# Engineering a minibinder against a FlgD/Vpr Ig-like domain

The target is a FlgD/Vpr Ig-like domain-containing protein from a candidate division KSB1 bacterium, possibly a single domain of it.

Target sequence: MARRLHDPGDLPKSFDDEEVISDQSPVTSYELSQNYPNPFNPSTTISFQLPVISEVLLSIFNTNGQLVKKLAAGEMGPGRHNLVWDATDARGQRVASGVYLYVLKAGDPSAGSGRGFTAQRKLVLMK

Starting binder, 94 residues: SMREFIEEQMEEDEEMLEEVREAFEERVRRDNTERIRELRREYRRIERELENDIEGMRRFLRRDASEEELEEFYLEKFIPRGIRAFLLEDEVEQ

Structure prediction before any mutation:
Amino acid sequence: MARRLHDPGDLPKSFDDEEVISDQSPVTSYELSQNYPNPFNPSTTISFQLPVISEVLLSIFNTNGQLVKKLAAGEMGPGRHNLVWDATDARGQRVASGVYLYVLKAGDPSAGSGRGFTAQRKLVLMK
Amino acid sequence: SMREFIEEQMEEDEEMLEEVREAFEERVRRDNTERIRELRREYRRIERELENDIEGMRRFLRRDASEEELEEFYLEKFIPRGIRAFLLEDEVEQ
Repeated sequence: MARRLHDPGDLPKSFDDEEVISDQSPVTSYELSQNYPNPFNPSTTISFQLPVISEVLLSIFNTNGQLVKKLAAGEMGPGRHNLVWDATDARGQRVASGVYLYVLKAGDPSAGSGRGFTAQRKLVLMK
Repeated sequence: SMREFIEEQMEEDEEMLEEVREAFEERVRRDNTERIRELRREYRRIERELENDIEGMRRFLRRDASEEELEEFYLEKFIPRGIRAFLLEDEVEQ
């Protein structure tokens, strides 16, 4: 399942996972990919794409909007990135089966502008 | 467009629901009867959450709404309040 590429008329929730970091192909857009495997147990890989050096925050939430875990925080270079979630919370405890959301917030590291990229997707843990 | 975006989200949820159903059937074939009650409860909870989102998006897509109204509704209905707050905060690691 592919999401549409980001364009000026739409909000930034586009998907295109043809890019990989080792490919060295130019990455031209922010993207958040569907995790794989899904449904998953015990772990899943979340992939995303940055067109430029970016300040990144990628976090897992439950469907009530409560933070479960921060998977990545800080400055990251351009290219494709992969993170693994092992279905644990910030204390290292495995969470219950269910639907969760992973949320990517990425943008210009020099300013707190409202022009950053945000995206979110669902994943399903089935122990 | 927001309408196209919401259609894509609904399709993704429909596919996810099918994958969940297949995974449940496979688990029932492998697990003993004592575990099946818990699996069914977990499956029904997941299924219900996905079905509710799908139905909500379907109902919303039937409305004659502007792109701005579609966006506002999607954010209010399908982005939990805590996540919306997170997205608005400037919590970049120092």

The site lies mainly on the target's strands. Binder helices 1 and 2 cover target Val99, Val124 and Met126 and form salt bridges with target Arg121 and Lys122. Helix 4 covers a hydrophobic patch made of target Leu57, Phe61, Leu101 and Val103.

All structures and outcomes here are computed, and none has been tested by experiment. Each variant changes the binder and is compared with the parent sequence, the best design up to that point.

## Glu19Asn/Phe86Ala

The Glu19Asn/Phe86Ala variant is predicted to be about equal to the parent sequence, which is retained. Either residue at 19 only grazes target Asn38 and Pro39. In helix 4, Phe86 lies against target Leu57, Phe61 and Val103 and makes a backbone hydrogen bond to target Lys105. Alanine gives these up and the binder shifts, so the contacts do not explain the tolerance.

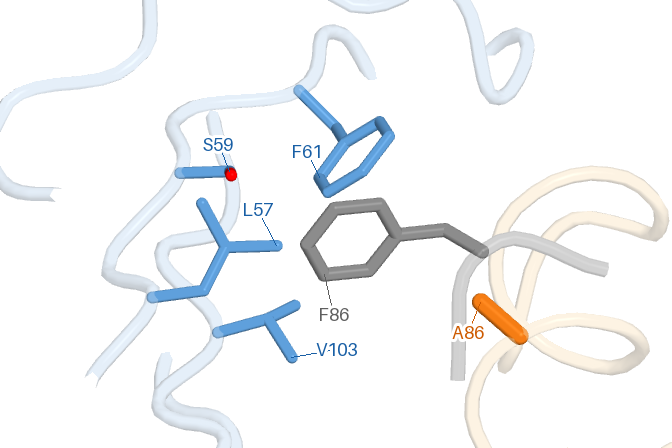
Phe86Ala near target Leu57, Phe61 and Val103, with the old side chain gray, the new one orange and target residues blue. The close-ups each come from a single predicted structure, whose polar contacts are dashed; the discussion ignores those that don't recur across predictions.

## Ile79Thr

Ile79Thr has a roughly neutral influence on predicted binding and is not kept. The smaller, polar loop residue largely withdraws from target Gln120. Binder Phe78 gains a backbone hydrogen bond to that glutamine and binder Val20 reaches target Pro39, which may compensate.

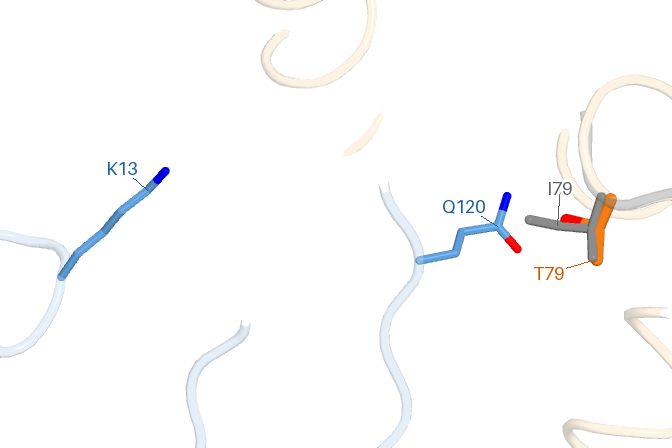
Ile79Thr with target Lys13 and Gln120.

## Met16Phe/Glu93His

With Met16Phe/Glu93His, predicted binding falls far below that of the parent sequence. No reliable binding arrangement emerges. Met16 in helix 1 normally rests against target Lys122 and Val124, whereas Glu93 has no lasting contact. A rigid ring replacing flexible methionine is thus the likelier cause.

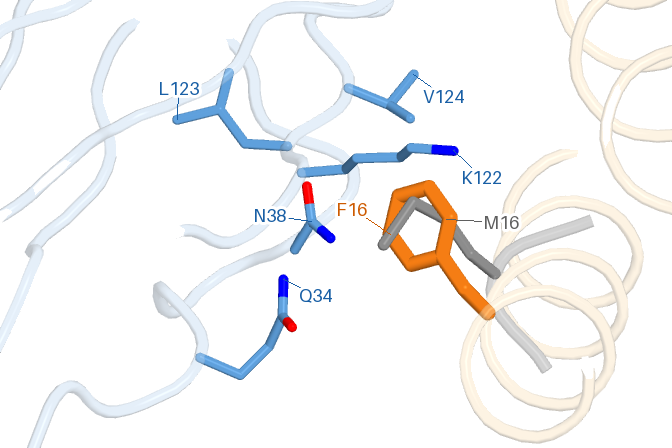
Met16Phe among target Gln34, Asn38, Lys122 and Val124.

## Asp13Ala/Glu49Gln

When Asp13Ala/Glu49Gln is modeled, the complex is destabilized. Gln49 preserves helix 2's contact with target Val99, but Ala13 cannot form aspartate's salt bridge with target Lys122. The binder shifts, and its Glu12 trades target Arg121 for Gln34 and Asn38. Both changes remove negative charge near target Lys122, which probably loosens the anchoring.

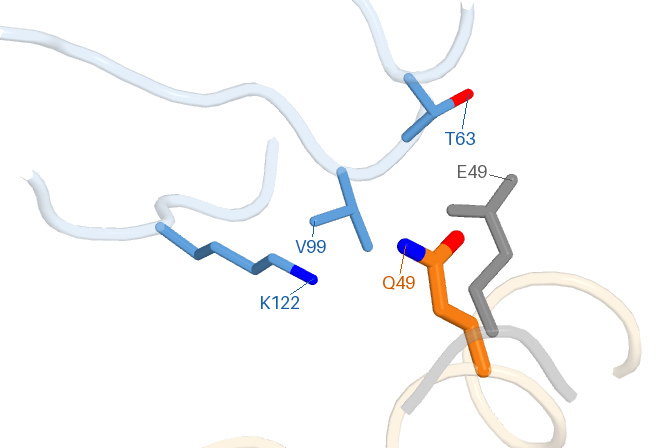
Glu49Gln with target Thr63, Val99 and Lys122.

## Arg27Asn/Ile83Arg

Where Arg27Asn/Ile83Arg is made, predicted affinity drops sharply. The shorter Asn27 loses helix 1's hydrogen bond to the backbone of target Lys127. Ile83 in helix 4 touches target Phe61, Gly65, Leu101 and Val103, while arginine keeps only Phe61 and Leu101 as the binder moves. A charge on this hydrophobic patch is plausibly costly, though either change could contribute.

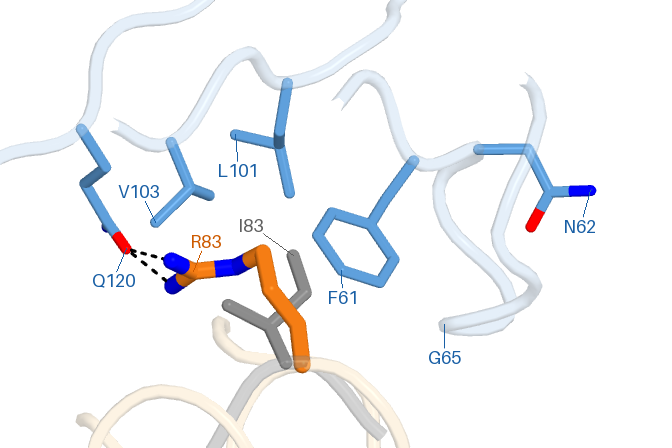
Ile83Arg among target Phe61, Gly65, Leu101 and Val103.

## Glu19Lys/Ile83Tyr

The Glu19Lys/Ile83Tyr variant is predicted to be detrimental. Lys19 gains contact with target Pro39, but Tyr83 leaves target Phe61, Gly65 and Leu101 and lies against Val103 and Gln120. The binder is displaced, and its Leu87 loses target Val103, suggesting that the ring is too large for isoleucine's place.

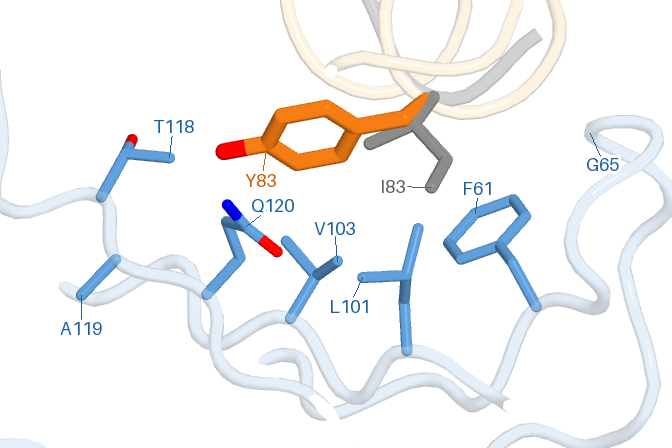
Ile83Tyr with target Phe61, Leu101, Val103 and Gln120.

## Asp13Gln/Glu89Tyr

Asp13Gln/Glu89Tyr strongly disfavors predicted binding. The model finds no dependable placement for the binder. In the parent sequence, Asp13 pairs with target Lys122 and loop residue Glu89 makes a backbone hydrogen bond to target Lys105. Neutral glutamine cannot form a salt bridge, which echoes Asp13Ala, but the tyrosine may share the responsibility.

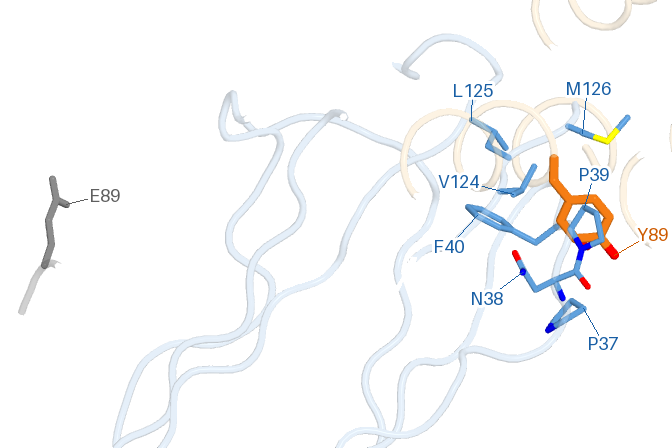
Glu89Tyr, with the variant laid onto the earlier design's pose and target Asn38, Pro39, Phe40 and Val124 drawn.

## Glu42Asp

Glu42Asp raises predicted binding and enters the parent sequence. The shorter acid in helix 2 still touches target Ser97 but no longer hydrogen-bonds to it. Elsewhere, binder Val20 gains target Pro39, binder Ile46 gains target Val99, and binder Leu87 gains target Lys105. Shortening the side chain may let the binder settle more closely.

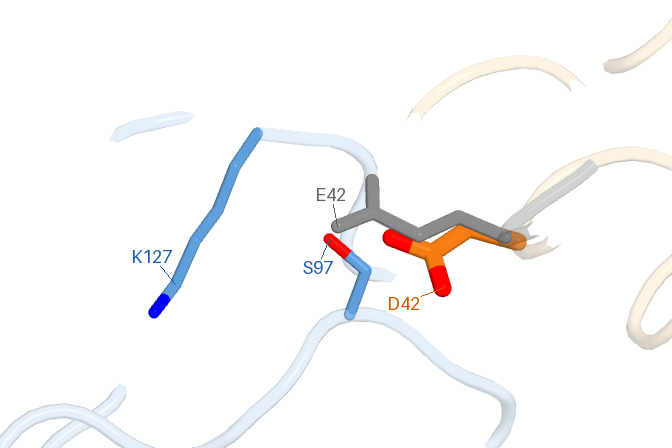
Glu42Asp with target Ser97 and Lys127.

## Ile46Tyr

When Ile46Tyr is modeled, the complex is greatly destabilized. Ile46 in helix 2 fits against target Gly98, Val99 and Val124. Tyrosine keeps the glycine but exchanges both valines for target Ser97 and Met126, and binder Val20, Asp42 and Ile83 each lose a contact. The space appears to suit a compact aliphatic group.

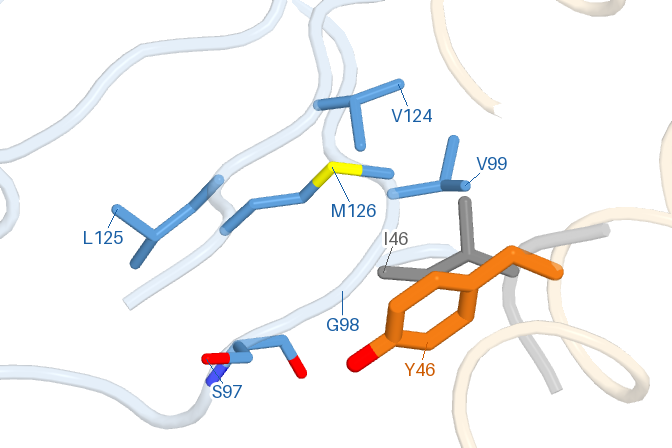
Ile46Tyr among target Ser97, Gly98, Val99, Val124 and Met126.

## Ile79Leu

Where Ile79Leu is made, predicted affinity is preserved, and the parent sequence stands. Leucine maintains contact with target Gln120 and, along with binder Leu75, reaches target Leu5. With threonine also tolerated, this loop position seems undemanding.

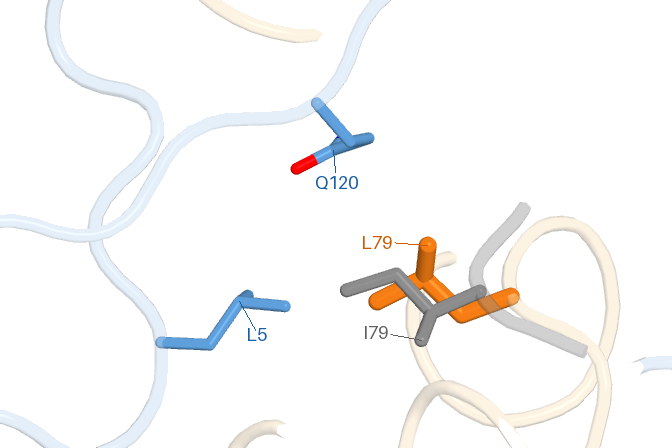
Ile79Leu with target Leu5 and Gln120.

## Val20Met/Asp42Gln

The Val20Met/Asp42Gln variant is predicted to be highly detrimental. Val20 in helix 1 touches target Pro39, Val124 and Met126, but methionine keeps only the proline. Gln42 restores a hydrogen bond to target Ser97, while binder Ile46 loses target Val99. Both side chains are longer, and either may disturb the hydrophobic fit.

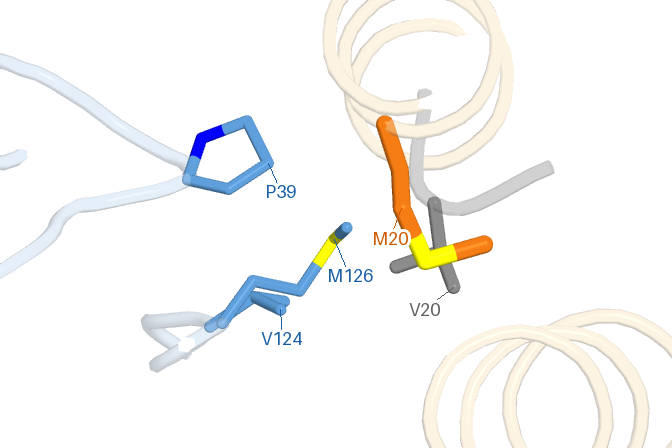
Val20Met with target Pro39, Val124 and Met126.

## Arg45Met/Gly82Leu

Arg45Met/Gly82Leu has little influence on predicted binding and is set aside. In helix 2, methionine forfeits arginine's hydrogen bond to the backbone of target Ser97. In helix 4, Leu82 now leans on target Gly65, but binder Val20, Ile46 and Ile83 each lose a hydrophobic partner. Gains and losses may cancel.

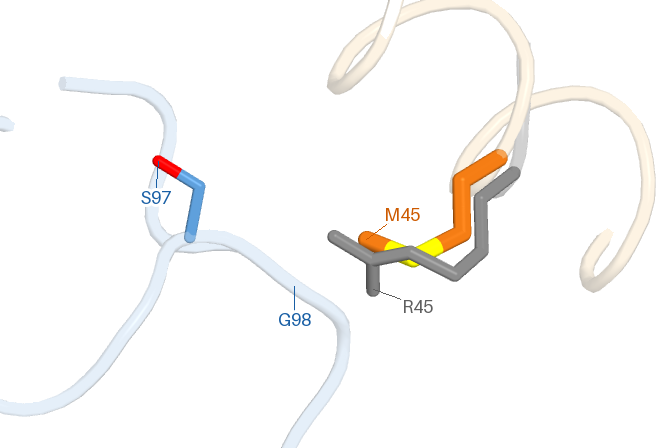
Arg45Met with target Ser97 and Gly98.

## Val20Tyr/Ile83Val

With Val20Tyr/Ile83Val, predicted binding goes down. Tyr20 keeps all of valine's partners, but binder Ile46 loses target Val99 and Val124, perhaps crowded out by the ring. The smaller Val83 retains target Phe61 while losing Leu101 and Val103. This pair alone cannot show which change matters.

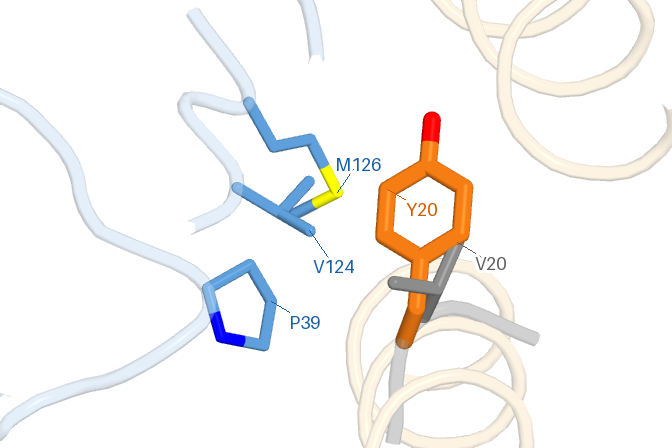
Val20Tyr with target Pro39, Val124 and Met126.

## Phe73Arg/Ile83Val

When Phe73Arg/Ile83Val is modeled, the complex is stabilized, and both changes join the parent sequence. Neither residue at 73, in helix 3, makes lasting contact with the target. Val83 again keeps only target Phe61, and binder Ile46 and Leu87 each lose a contact, so the interface does not explain the gain. Valine is evidently acceptable here, which points to Tyr20 as the liability in the preceding variant.

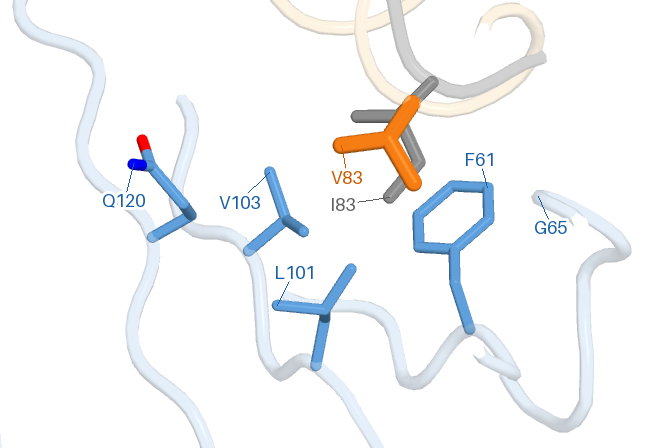
Ile83Val among target Phe61, Leu101 and Val103.

## Glu19Gln

Where Glu19Gln is made, predicted affinity holds steady, and glutamate stays. Both side chains merely brush target Asn38 and Pro39, so the charge at this edge of helix 1 appears unimportant.

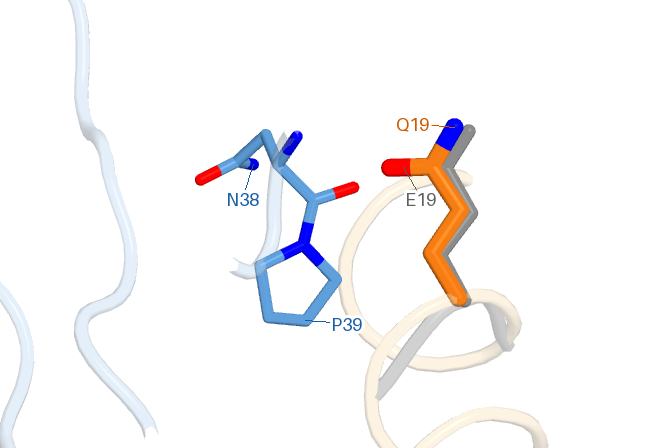
Glu19Gln with target Asn38 and Pro39.

## Ile46Lys/Leu87Met

The Ile46Lys/Leu87Met variant is predicted to be severely detrimental. It yields no trustworthy model of the complex. Lysine puts a charge where isoleucine meets target Gly98 and Val124, whereas methionine is a conservative replacement for helix 4's leucine beside target Val103 and Thr118. Chemistry makes Lys46 the stronger suspect.

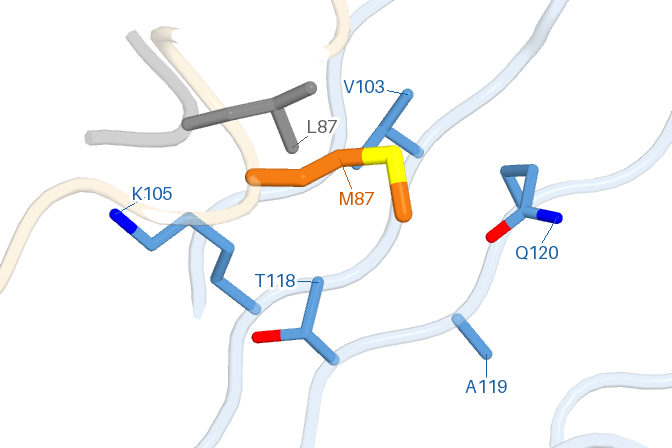
Leu87Met with target Val103, Lys105, Thr118 and Gln120.

## Asp53Gln

Asp53Gln disfavors predicted binding. Glutamine in helix 2 still touches target Lys122, but the salt bridge disappears, and binder Val20 loses target Met126. As a single change, it gives the clearest indication that this lysine prefers a charged partner.

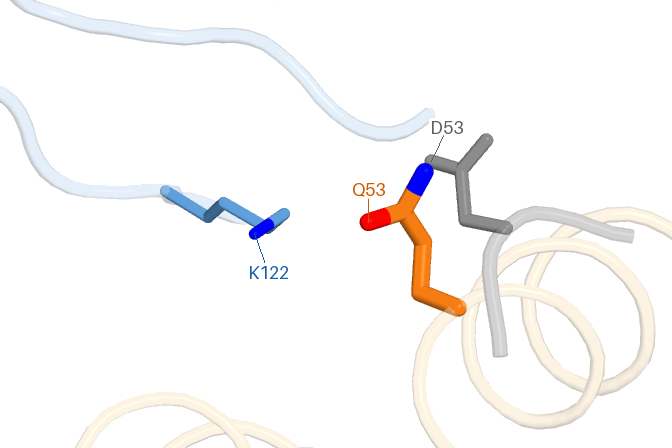
Asp53Gln with target Lys122.

## Glu49Tyr/Leu87Met

Glu49Tyr/Leu87Met increases predicted binding, and both changes are carried forward. In the parent sequence, Glu49 hydrogen-bonds to target Thr63, whereas tyrosine spreads across target Thr63, Val99 and Lys122. Met87 keeps target Thr118 and exchanges Val103 for Gln120, while binder Val92 gains target Lys105. The ring's broad coverage is a plausible benefit, though neither change is isolated. Tolerance of Met87 further implicates Lys46 in the earlier loss.

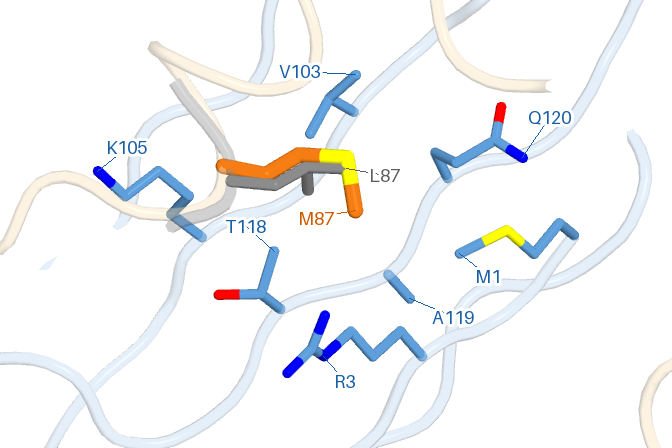
Leu87Met with target Met1, Arg3, Val103, Thr118 and Gln120.

## Glu12Gln/Arg45Phe

When Glu12Gln/Arg45Phe is modeled, the complex is essentially unaffected, and neither change is adopted. Gln12 replaces the salt bridge to target Arg121 with a hydrogen bond, and Phe45 loses arginine's bond to the backbone of target Ser97. New contacts, from binder Ile46 to target Val99 and binder Asp90 to target Ser113, may offset these losses.

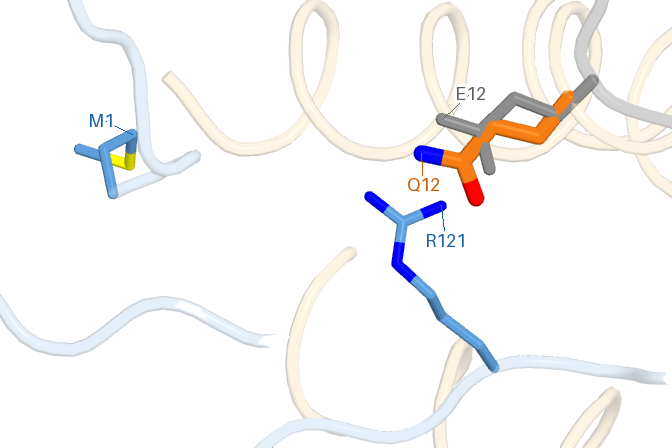
Glu12Gln with target Met1 and Arg121.

## The resulting design

The best design carries Glu42Asp/Glu49Tyr/Phe73Arg/Ile83Val/Leu87Met. It is predicted to bind far better than the starting binder, with a confidently modeled interface.

Final sequence: SMREFIEEQMEEDEEMLEEVREAFEERVRRDNTERIRELRRDYRRIERYLENDIEGMRRFLRRDASEEELEERYLEKFIPRGVRAFMLEDEVEQ

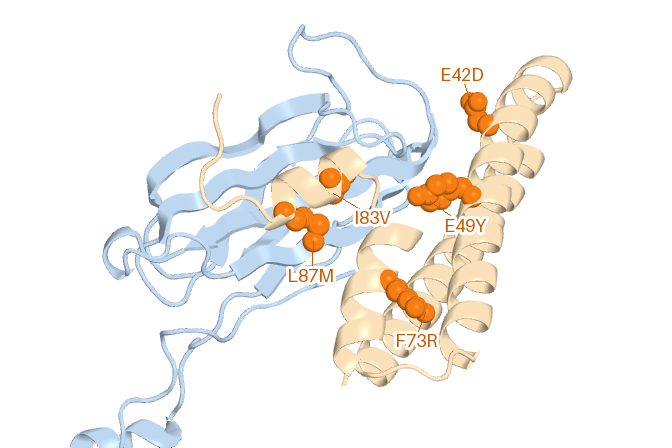
The whole final complex, with the target pale blue, the binder pale orange and side chains that differ from the start as orange spheres.

## What the target favors

The predictions favor a close hydrophobic fit around target Val124 and Met126, supplied by binder Met16, Val20 and Ile46. Every variant that places a larger or charged residue at these positions fares worse, although only Ile46Tyr is tested alone. Beside this cluster, target Lys122 favors acidic partners at binder 53 and probably 13. A short aspartate suits binder 42, next to target Ser97, and there is room for tyrosine at binder 49, over target Val99.

In helix 4, the predictions favor a small branched residue at 83 against target Phe61, with arginine and tyrosine best avoided, and they accept leucine or methionine at 87. Binder Phe86 covers much of the neighboring patch, yet a variant lacking it holds level. Binder positions 12, 19, 45 and 79 also tolerate change, and so appear to matter less than the compact hydrophobic cluster and the salt bridges to target Lys122.